The target, a bacterial peptidyl-tRNA hydrolase: MANPKMVIIVRKDLGMRKGKLAAQAAHAAQEAILDRSGPIPRLKDSPDILAWLADNFRKIVVSVNSEAELLELYRQAVERGINHYLVMDLGKTEFAGVKTYTALALGPASESEVDSLSGSLPLI

The starting design, a 68-residue minibinder: SRAERRRRLGRNLLRQLERAPTPQELDQLAYVVEAGTEDIQAEKAALGPGFDPSSPEDMRRLFERLAA

Structure prediction before any mutation:
Amino acid sequence: MANPKMVIIVRKDLGMRKGKLAAQAAHAAQEAILDRSGPIPRLKDSPDILAWLADNFRKIVVSVNSEAELLELYRQAVERGINHYLVMDLGKTEFAGVKTYTALALGPASESEVDSLSGSLPLI
Amino acid sequence: SRAERRRRLGRNLLRQLERAPTPQELDQLAYVVEAGTEDIQAEKAALGPGFDPSSPEDMRRLFERLAA
């Protein structure tokens, strides 16, 4: 696999404090590789995930400035069959109790695949 | 070809339903269907006005039509 990569997109417009933003990005990366459908969490059965884990688990964090931008990337990931995880914060401690989409993990997949969706987005 | 891309789209969407979706997962798929491409909109229209995006069975029917 050529240059496997995960890209984590965070919502800069939400103004999350550094610790919250870091936790949301970590949550996205964690859940992107886990299958929780059984009694014990396991790695998703994916050659791309295994290749990424066997390499250096390269992760890039980028930003968008709206929910619409985040959901559009999510929609494209689903349609193209690119591994992903969309984070929804329940809003219990922040966001005024409102369920909020905060982050999206794309991949891990080849660099060309993830960059086709996110390559123009600014690094945070 | 377009037909091959449509069938691949259908298979990608069916993969999201390999296990019973949580309510959150179903809501996220409903967004994909609502905001989705021309192929999704055409097949949704073919199922008619009774299509319910909150129904996993209706979603499966839609995705199966795409994958056919």

The site centred on a target helix bearing L71, Y74, R75, V78 and E79, with G81 just beyond it and L86, M88 and Y101 on nearby strands. From the binder's first helix, L9 lay against target E79, N12 hydrogen-bonded to that residue's backbone and touched G81, and Q16 met V78. Binder R19 formed a salt bridge with target D35 and a hydrogen bond with target S37. From the second helix, Q24 met target M88, Q28 nestled against Y74, L86 and Y101, Y31 covered L71, and V32 rested on Y74, R75 and V78.

All structures and outcomes here were computed with a model and remain unverified by measurement. Each round edited the binder's parent sequence, meaning the best design so far.

Round 1 introduced Q to E at position 16, Q to V at position 28 and T to S at position 37, a large predicted setback for binding. The model could not place the variant reliably. Valine is shorter than glutamine and may have failed to span target Y74, L86 and Y101, but this round could not separate the edits.

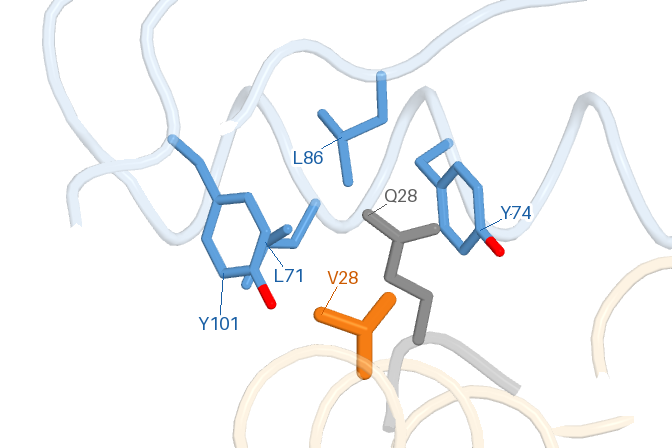
Q to V at position 28 beside target L71, Y74, L86 and Y101, with the old side chain gray, the new one orange and target residues blue. Only one of the repeated predictions is pictured each time, with dashes for its possible hydrogen bonds; the text goes by what most predictions agree on, which may be fewer bonds.

In round 2, with Q to E at position 16, D to E at position 27 and Q to V at position 28, the target was predicted to find the binder a much looser partner. Again no dependable pose emerged. Binder D27 had made no lasting contact, so the edits at the interface, 16 and 28, were the likelier causes.

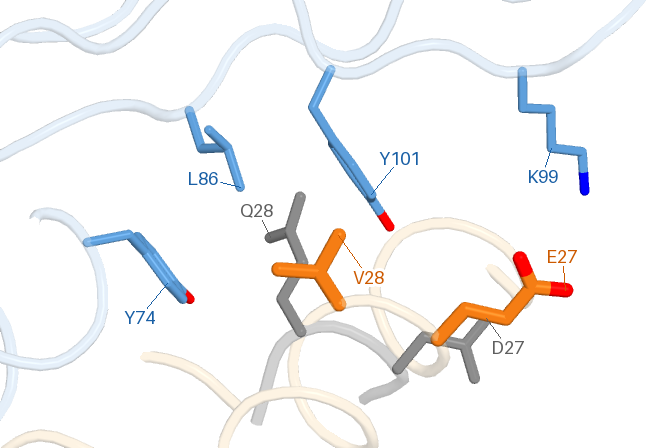
Q to V at position 28 and D to E at position 27, with target Y74, L86, K99 and Y101.

The round 3 mutant, with D to E at position 27, Q to V at position 28 and T to S at position 37, was expected to bind far less avidly than the parent sequence. Its placement was uncertain even with binder Q16 intact, leaving the valine as the common thread.

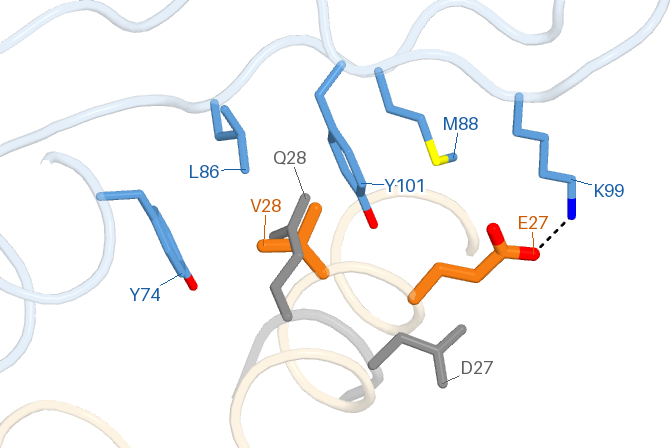
Q to V at position 28 and D to E at position 27, with target Y74, L86, M88 and Y101.

Round 4 combined Q to E at position 16, Q to V at position 28 and M to R at position 59, a large setback for modelled binding. No trustworthy complex formed. Binder M59, in the fourth helix, had no regular contact with the target, so suspicion stayed on the other edits.

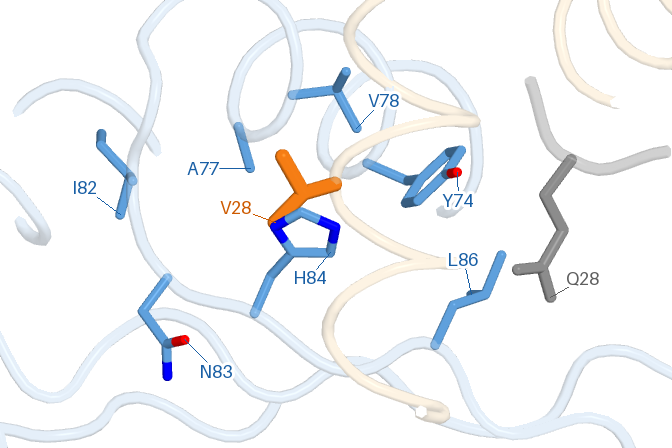
Q to V at position 28, laid onto the parent's pose, with target Y74, V78, H84 and L86.

In round 5, N to R at position 12, Y to F at position 31 and A to F at position 35 made a much looser predicted partner. The pose was unresolved. The edits removed the binder amide that bonded to target E79's backbone, stripped a hydroxyl from the ring over L71 and added bulk beside R75. Any of these could have mattered.

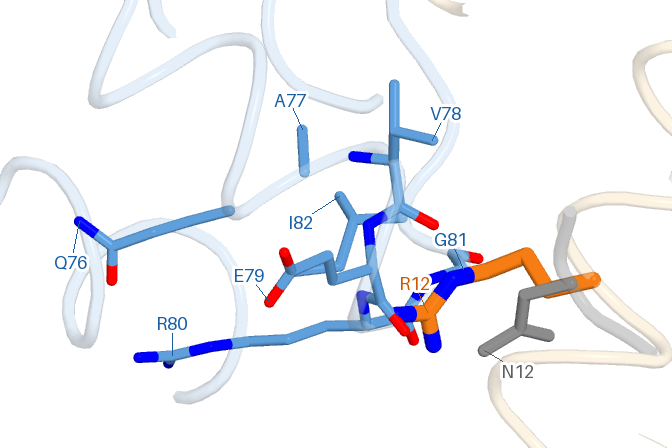
N to R at position 12, laid onto the parent's pose, with target V78, E79, R80 and G81.

The round 6 mutant, with R to Q at position 19, Q to E at position 24 and Y to W at position 31, was expected to bind far less avidly. It too lacked a reliable pose. Glutamine could not keep the salt bridge to target D35, glutamate brought charge toward nonpolar M88, and tryptophan needed more room at L71.

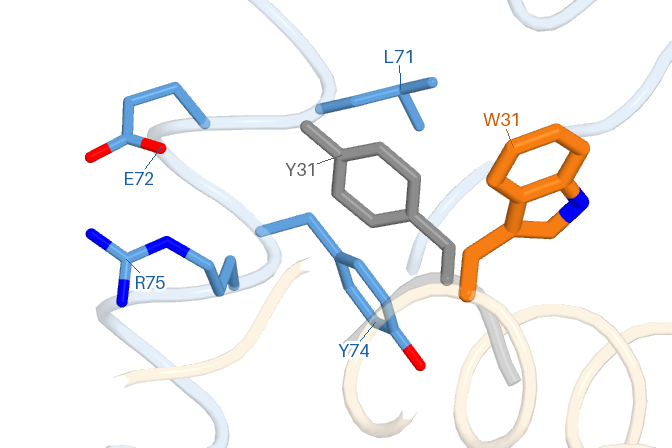
Y to W at position 31, laid onto the parent's pose, with target L71, E72, Y74 and R75.

Round 7 introduced Q to E at position 16 and T to S at position 37, a large predicted improvement for binding. In the binder's loop, T37 had only grazed target R75 and E79, whereas S37 hydrogen-bonded to E79 through both backbone and side chain. Binder I40 also settled against E79. Meanwhile, binder E16 only brushed target V78 and H84, and R19 lost its salt bridge. Serine, lacking threonine's methyl group, plausibly let the loop approach the carboxylate, although neither edit was tested alone.

This became the parent sequence. It differed from the round 1 variant only in retaining Q28, which tied that earlier loss to the valine.

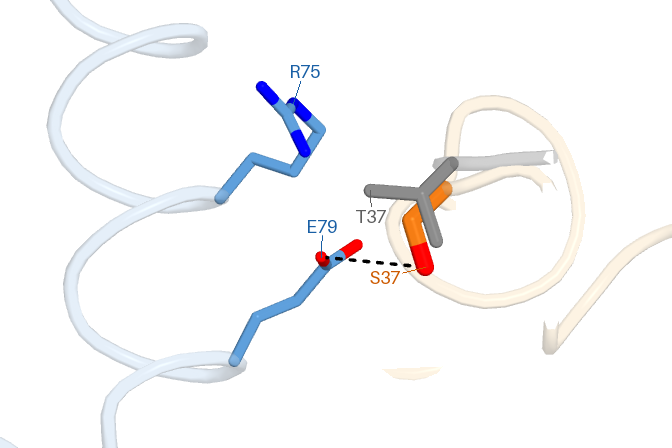
T to S at position 37, with target R75 and E79.

In round 8, with L to I at position 9 and Q to V at position 28, the target was predicted to find the binder a much looser partner. The pose shifted. Binder V28 touched target L71, Y74 and Y101, but lacked Q28's contact with L86 and its backbone hydrogen bond with Y74. Binder I9 added contact with target V78, while N12 lost E79 and G81. The new nonpolar packing apparently could not repay those losses.

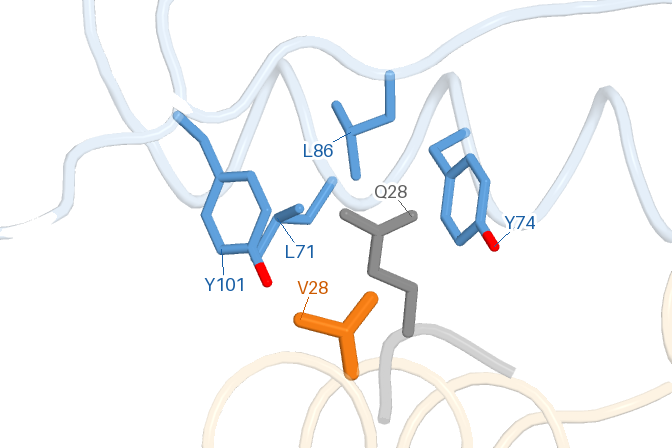
Q to V at position 28, with target L71, Y74, L86 and Y101.

The round 9 mutant, with L to V at position 13 and I to V at position 40, was expected to bind far less avidly. Binder V13 skimmed target V78 as leucine had, but V40 no longer reached E79. Binder S37 lost its side-chain bond to E79, and V32 left R75. Shortening these side chains may have disturbed the support for their neighbours.

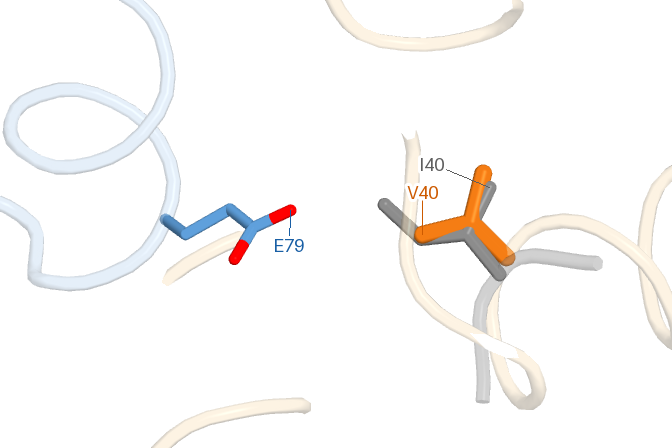
I to V at position 40, with target E79.

Round 10 brought L to I at position 9, D to E at position 27 and Q to V at position 28, a large computed setback for binding. As in round 8, the binder shifted, V28 missed target L86 and N12 lost its hold. Binder E27 stayed clear of the target, and a new hydrogen bond from binder Y31 to target E72 evidently did not compensate.

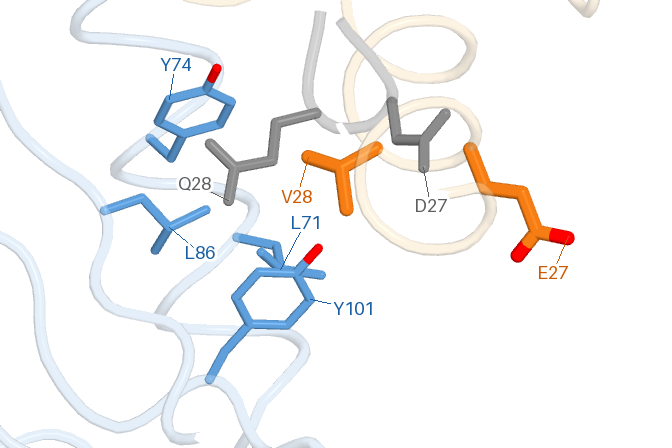
Q to V at position 28 and D to E at position 27, with target L71, Y74, L86 and Y101.

In round 11, P to G at position 21 and Q to V at position 28 made a much looser predicted partner. Position 21, in a loop, stayed off the target. Binder E16 gained hydrogen bonds to target Y74 and H84, but V28 again missed L86, and N12 let go of E79 and G81. This happened with L9 unchanged, suggesting that the valine's effect reached the neighbouring helix.

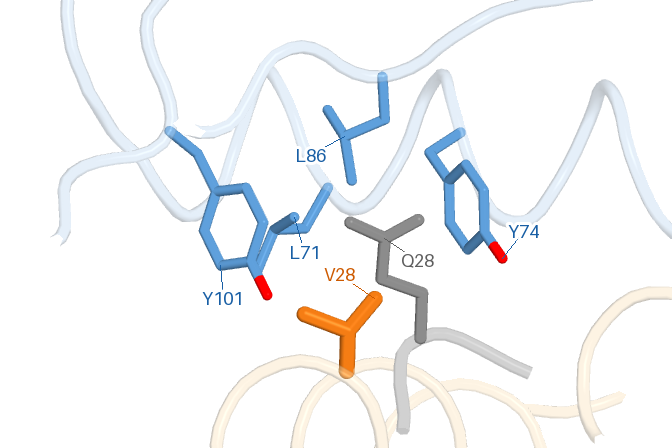
Q to V at position 28, with target L71, Y74, L86 and Y101.

The round 12 mutant, with L to I at position 9, Q to V at position 28 and K to R at position 44, was expected to bind far less avidly. No credible pose was found. The binder's K44 had been off the interface, and exchanging it did not rescue the round 8 pair.

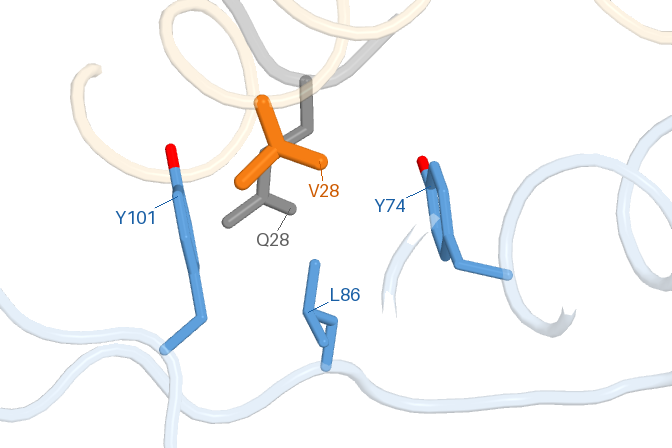
Q to V at position 28, with target Y74, L86 and Y101.

Round 13 introduced L to R at position 29 and I to E at position 40, a large predicted setback for binding. The model could not settle on a complex. Binder L29 had lightly touched target Y74 and V78, an awkward setting for a charge, while a glutamate at 40 might have repelled target E79.

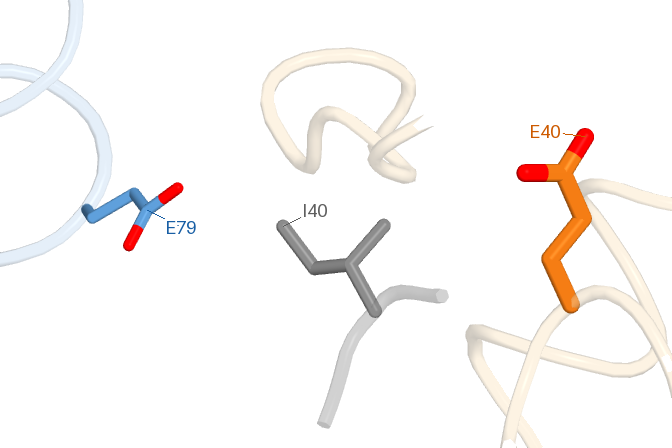
I to E at position 40, laid onto the parent's pose, with target E79.

In round 14, with D to E at position 27 and Q to V at position 28, the target was predicted to find the binder a much looser partner. The pose was undetermined, consistent with losing Q28's fit against target Y74, L86 and Y101.

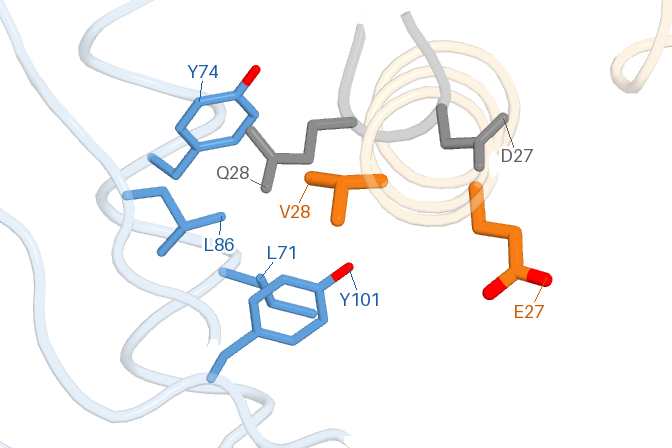
Q to V at position 28 and D to E at position 27, with target L71, Y74, L86 and Y101.

The round 15 mutant, with R to E at position 15, Q to V at position 28 and Y to V at position 31, was expected to bind far less avidly. It could not be placed with confidence. Besides losing Q28, the binder gave up the ring covering target L71 and Y74 and reversed a charge near G81.

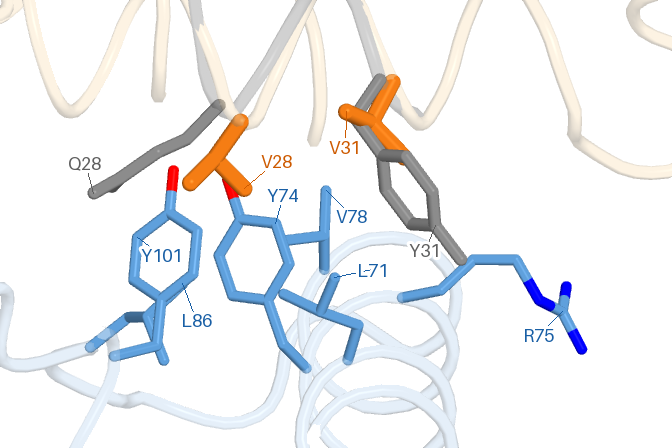
Q to V at positions 28 and Y to V at position 31, with target L71, Y74, L86 and Y101.

Round 16 combined P to G at position 21, D to E at position 27 and I to V at position 40, a predicted improvement for binding. Binder positions 21 and 27 remained off the target, and V40 touched target E79 more lightly than isoleucine had, so the contacts did not explain the gain. All three edits entered the parent sequence. Their acceptability together suggested that V13 had been the greater problem in round 9.

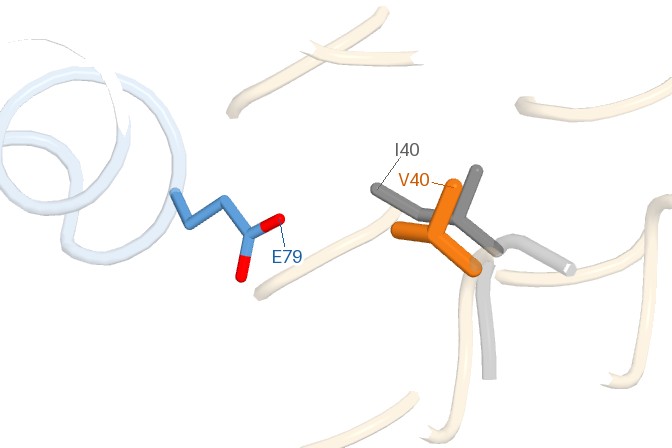
I to V at position 40, with target E79.

In round 17, A to Y at position 35 and S to R at position 37 made a much looser predicted partner. Binder Y35 only grazed target R75, as alanine had. Binder R37 kept the backbone bond to target E79, but merely leaned on it with its side chain, forming no salt bridge. Losing serine's hydrogen bond was a plausible cause, though tyrosine's bulk could also have contributed.

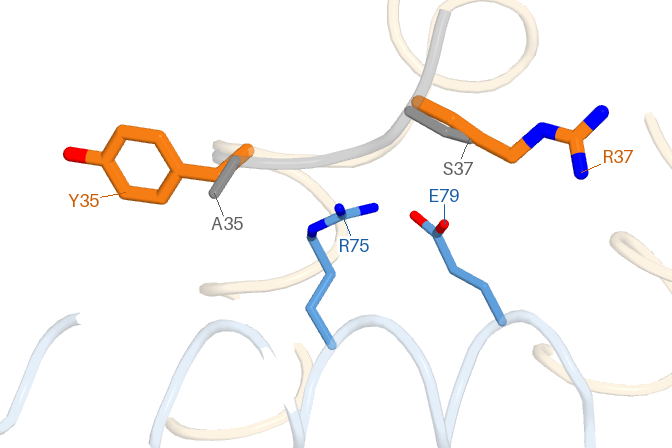
S to R at position 37 and A to Y at position 35, with target R75 and E79.

The round 18 mutant, with R to K at position 19, L to R at position 29 and S to P at position 37, was expected to bind far less avidly. No reliable pose emerged. Proline has neither a backbone NH nor a hydroxyl to offer target E79. Lysine kept a positive charge at a position near target K44, and R29 repeated an edit from round 13.

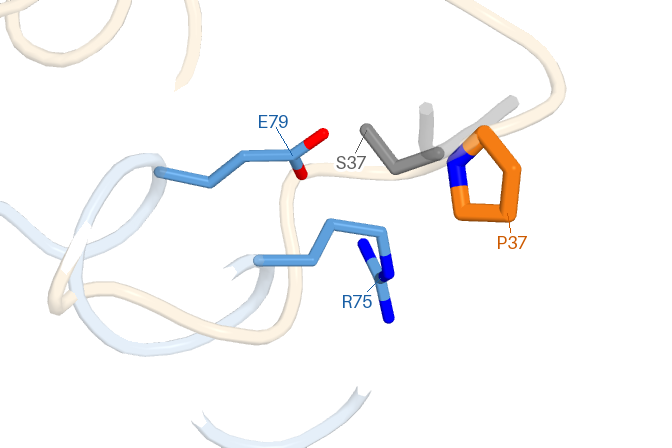
S to P at position 37, laid onto the parent's pose, with target R75 and E79.

The best design overall came from round 16. It carried E16, G21, E27, S37 and V40, had a confidently modelled interface and was predicted to bind far better than the starting design.

Its sequence: SRAERRRRLGRNLLRELERAGTPQELEQLAYVVEAGSEDVQAEKAALGPGFDPSSPEDMRRLFERLAA

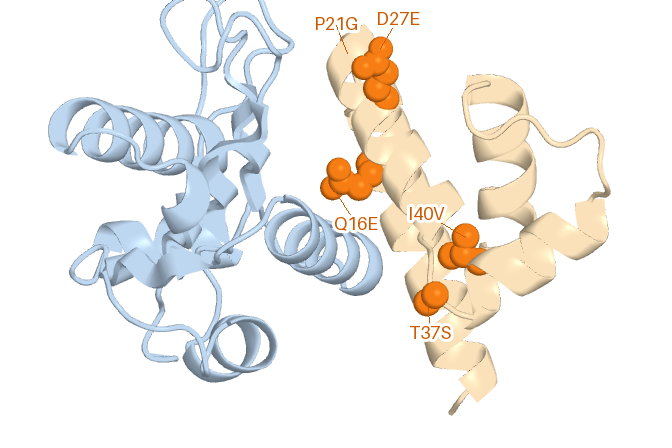
The whole final complex, with the target pale blue, the binder pale orange and side chains that differ from the start as orange spheres.

For this target, the predictions favored a binder that held E79 from several sides: a small hydroxyl side chain at binder position 37 for the carboxylate, an amide at 12 for the backbone, and leucine at 9 packed alongside. They favored glutamine over valine at 28, probably for its reach across target Y74, L86 and Y101. The best design also kept an aromatic ring at 31 over target L71 and Y74, a compact hydrophobe at 32 against Y74, R75 and V78, and glutamine at 24 on M88, with glutamate at 16 against V78, though none of these was tested alone.

The clearest thing to avoid was valine at binder position 28. On weaker evidence from combined edits, the predictions also disfavored arginine or proline at 37, large rings at 35, arginine at 29, glutamate at 40 and a shorter side chain at 13.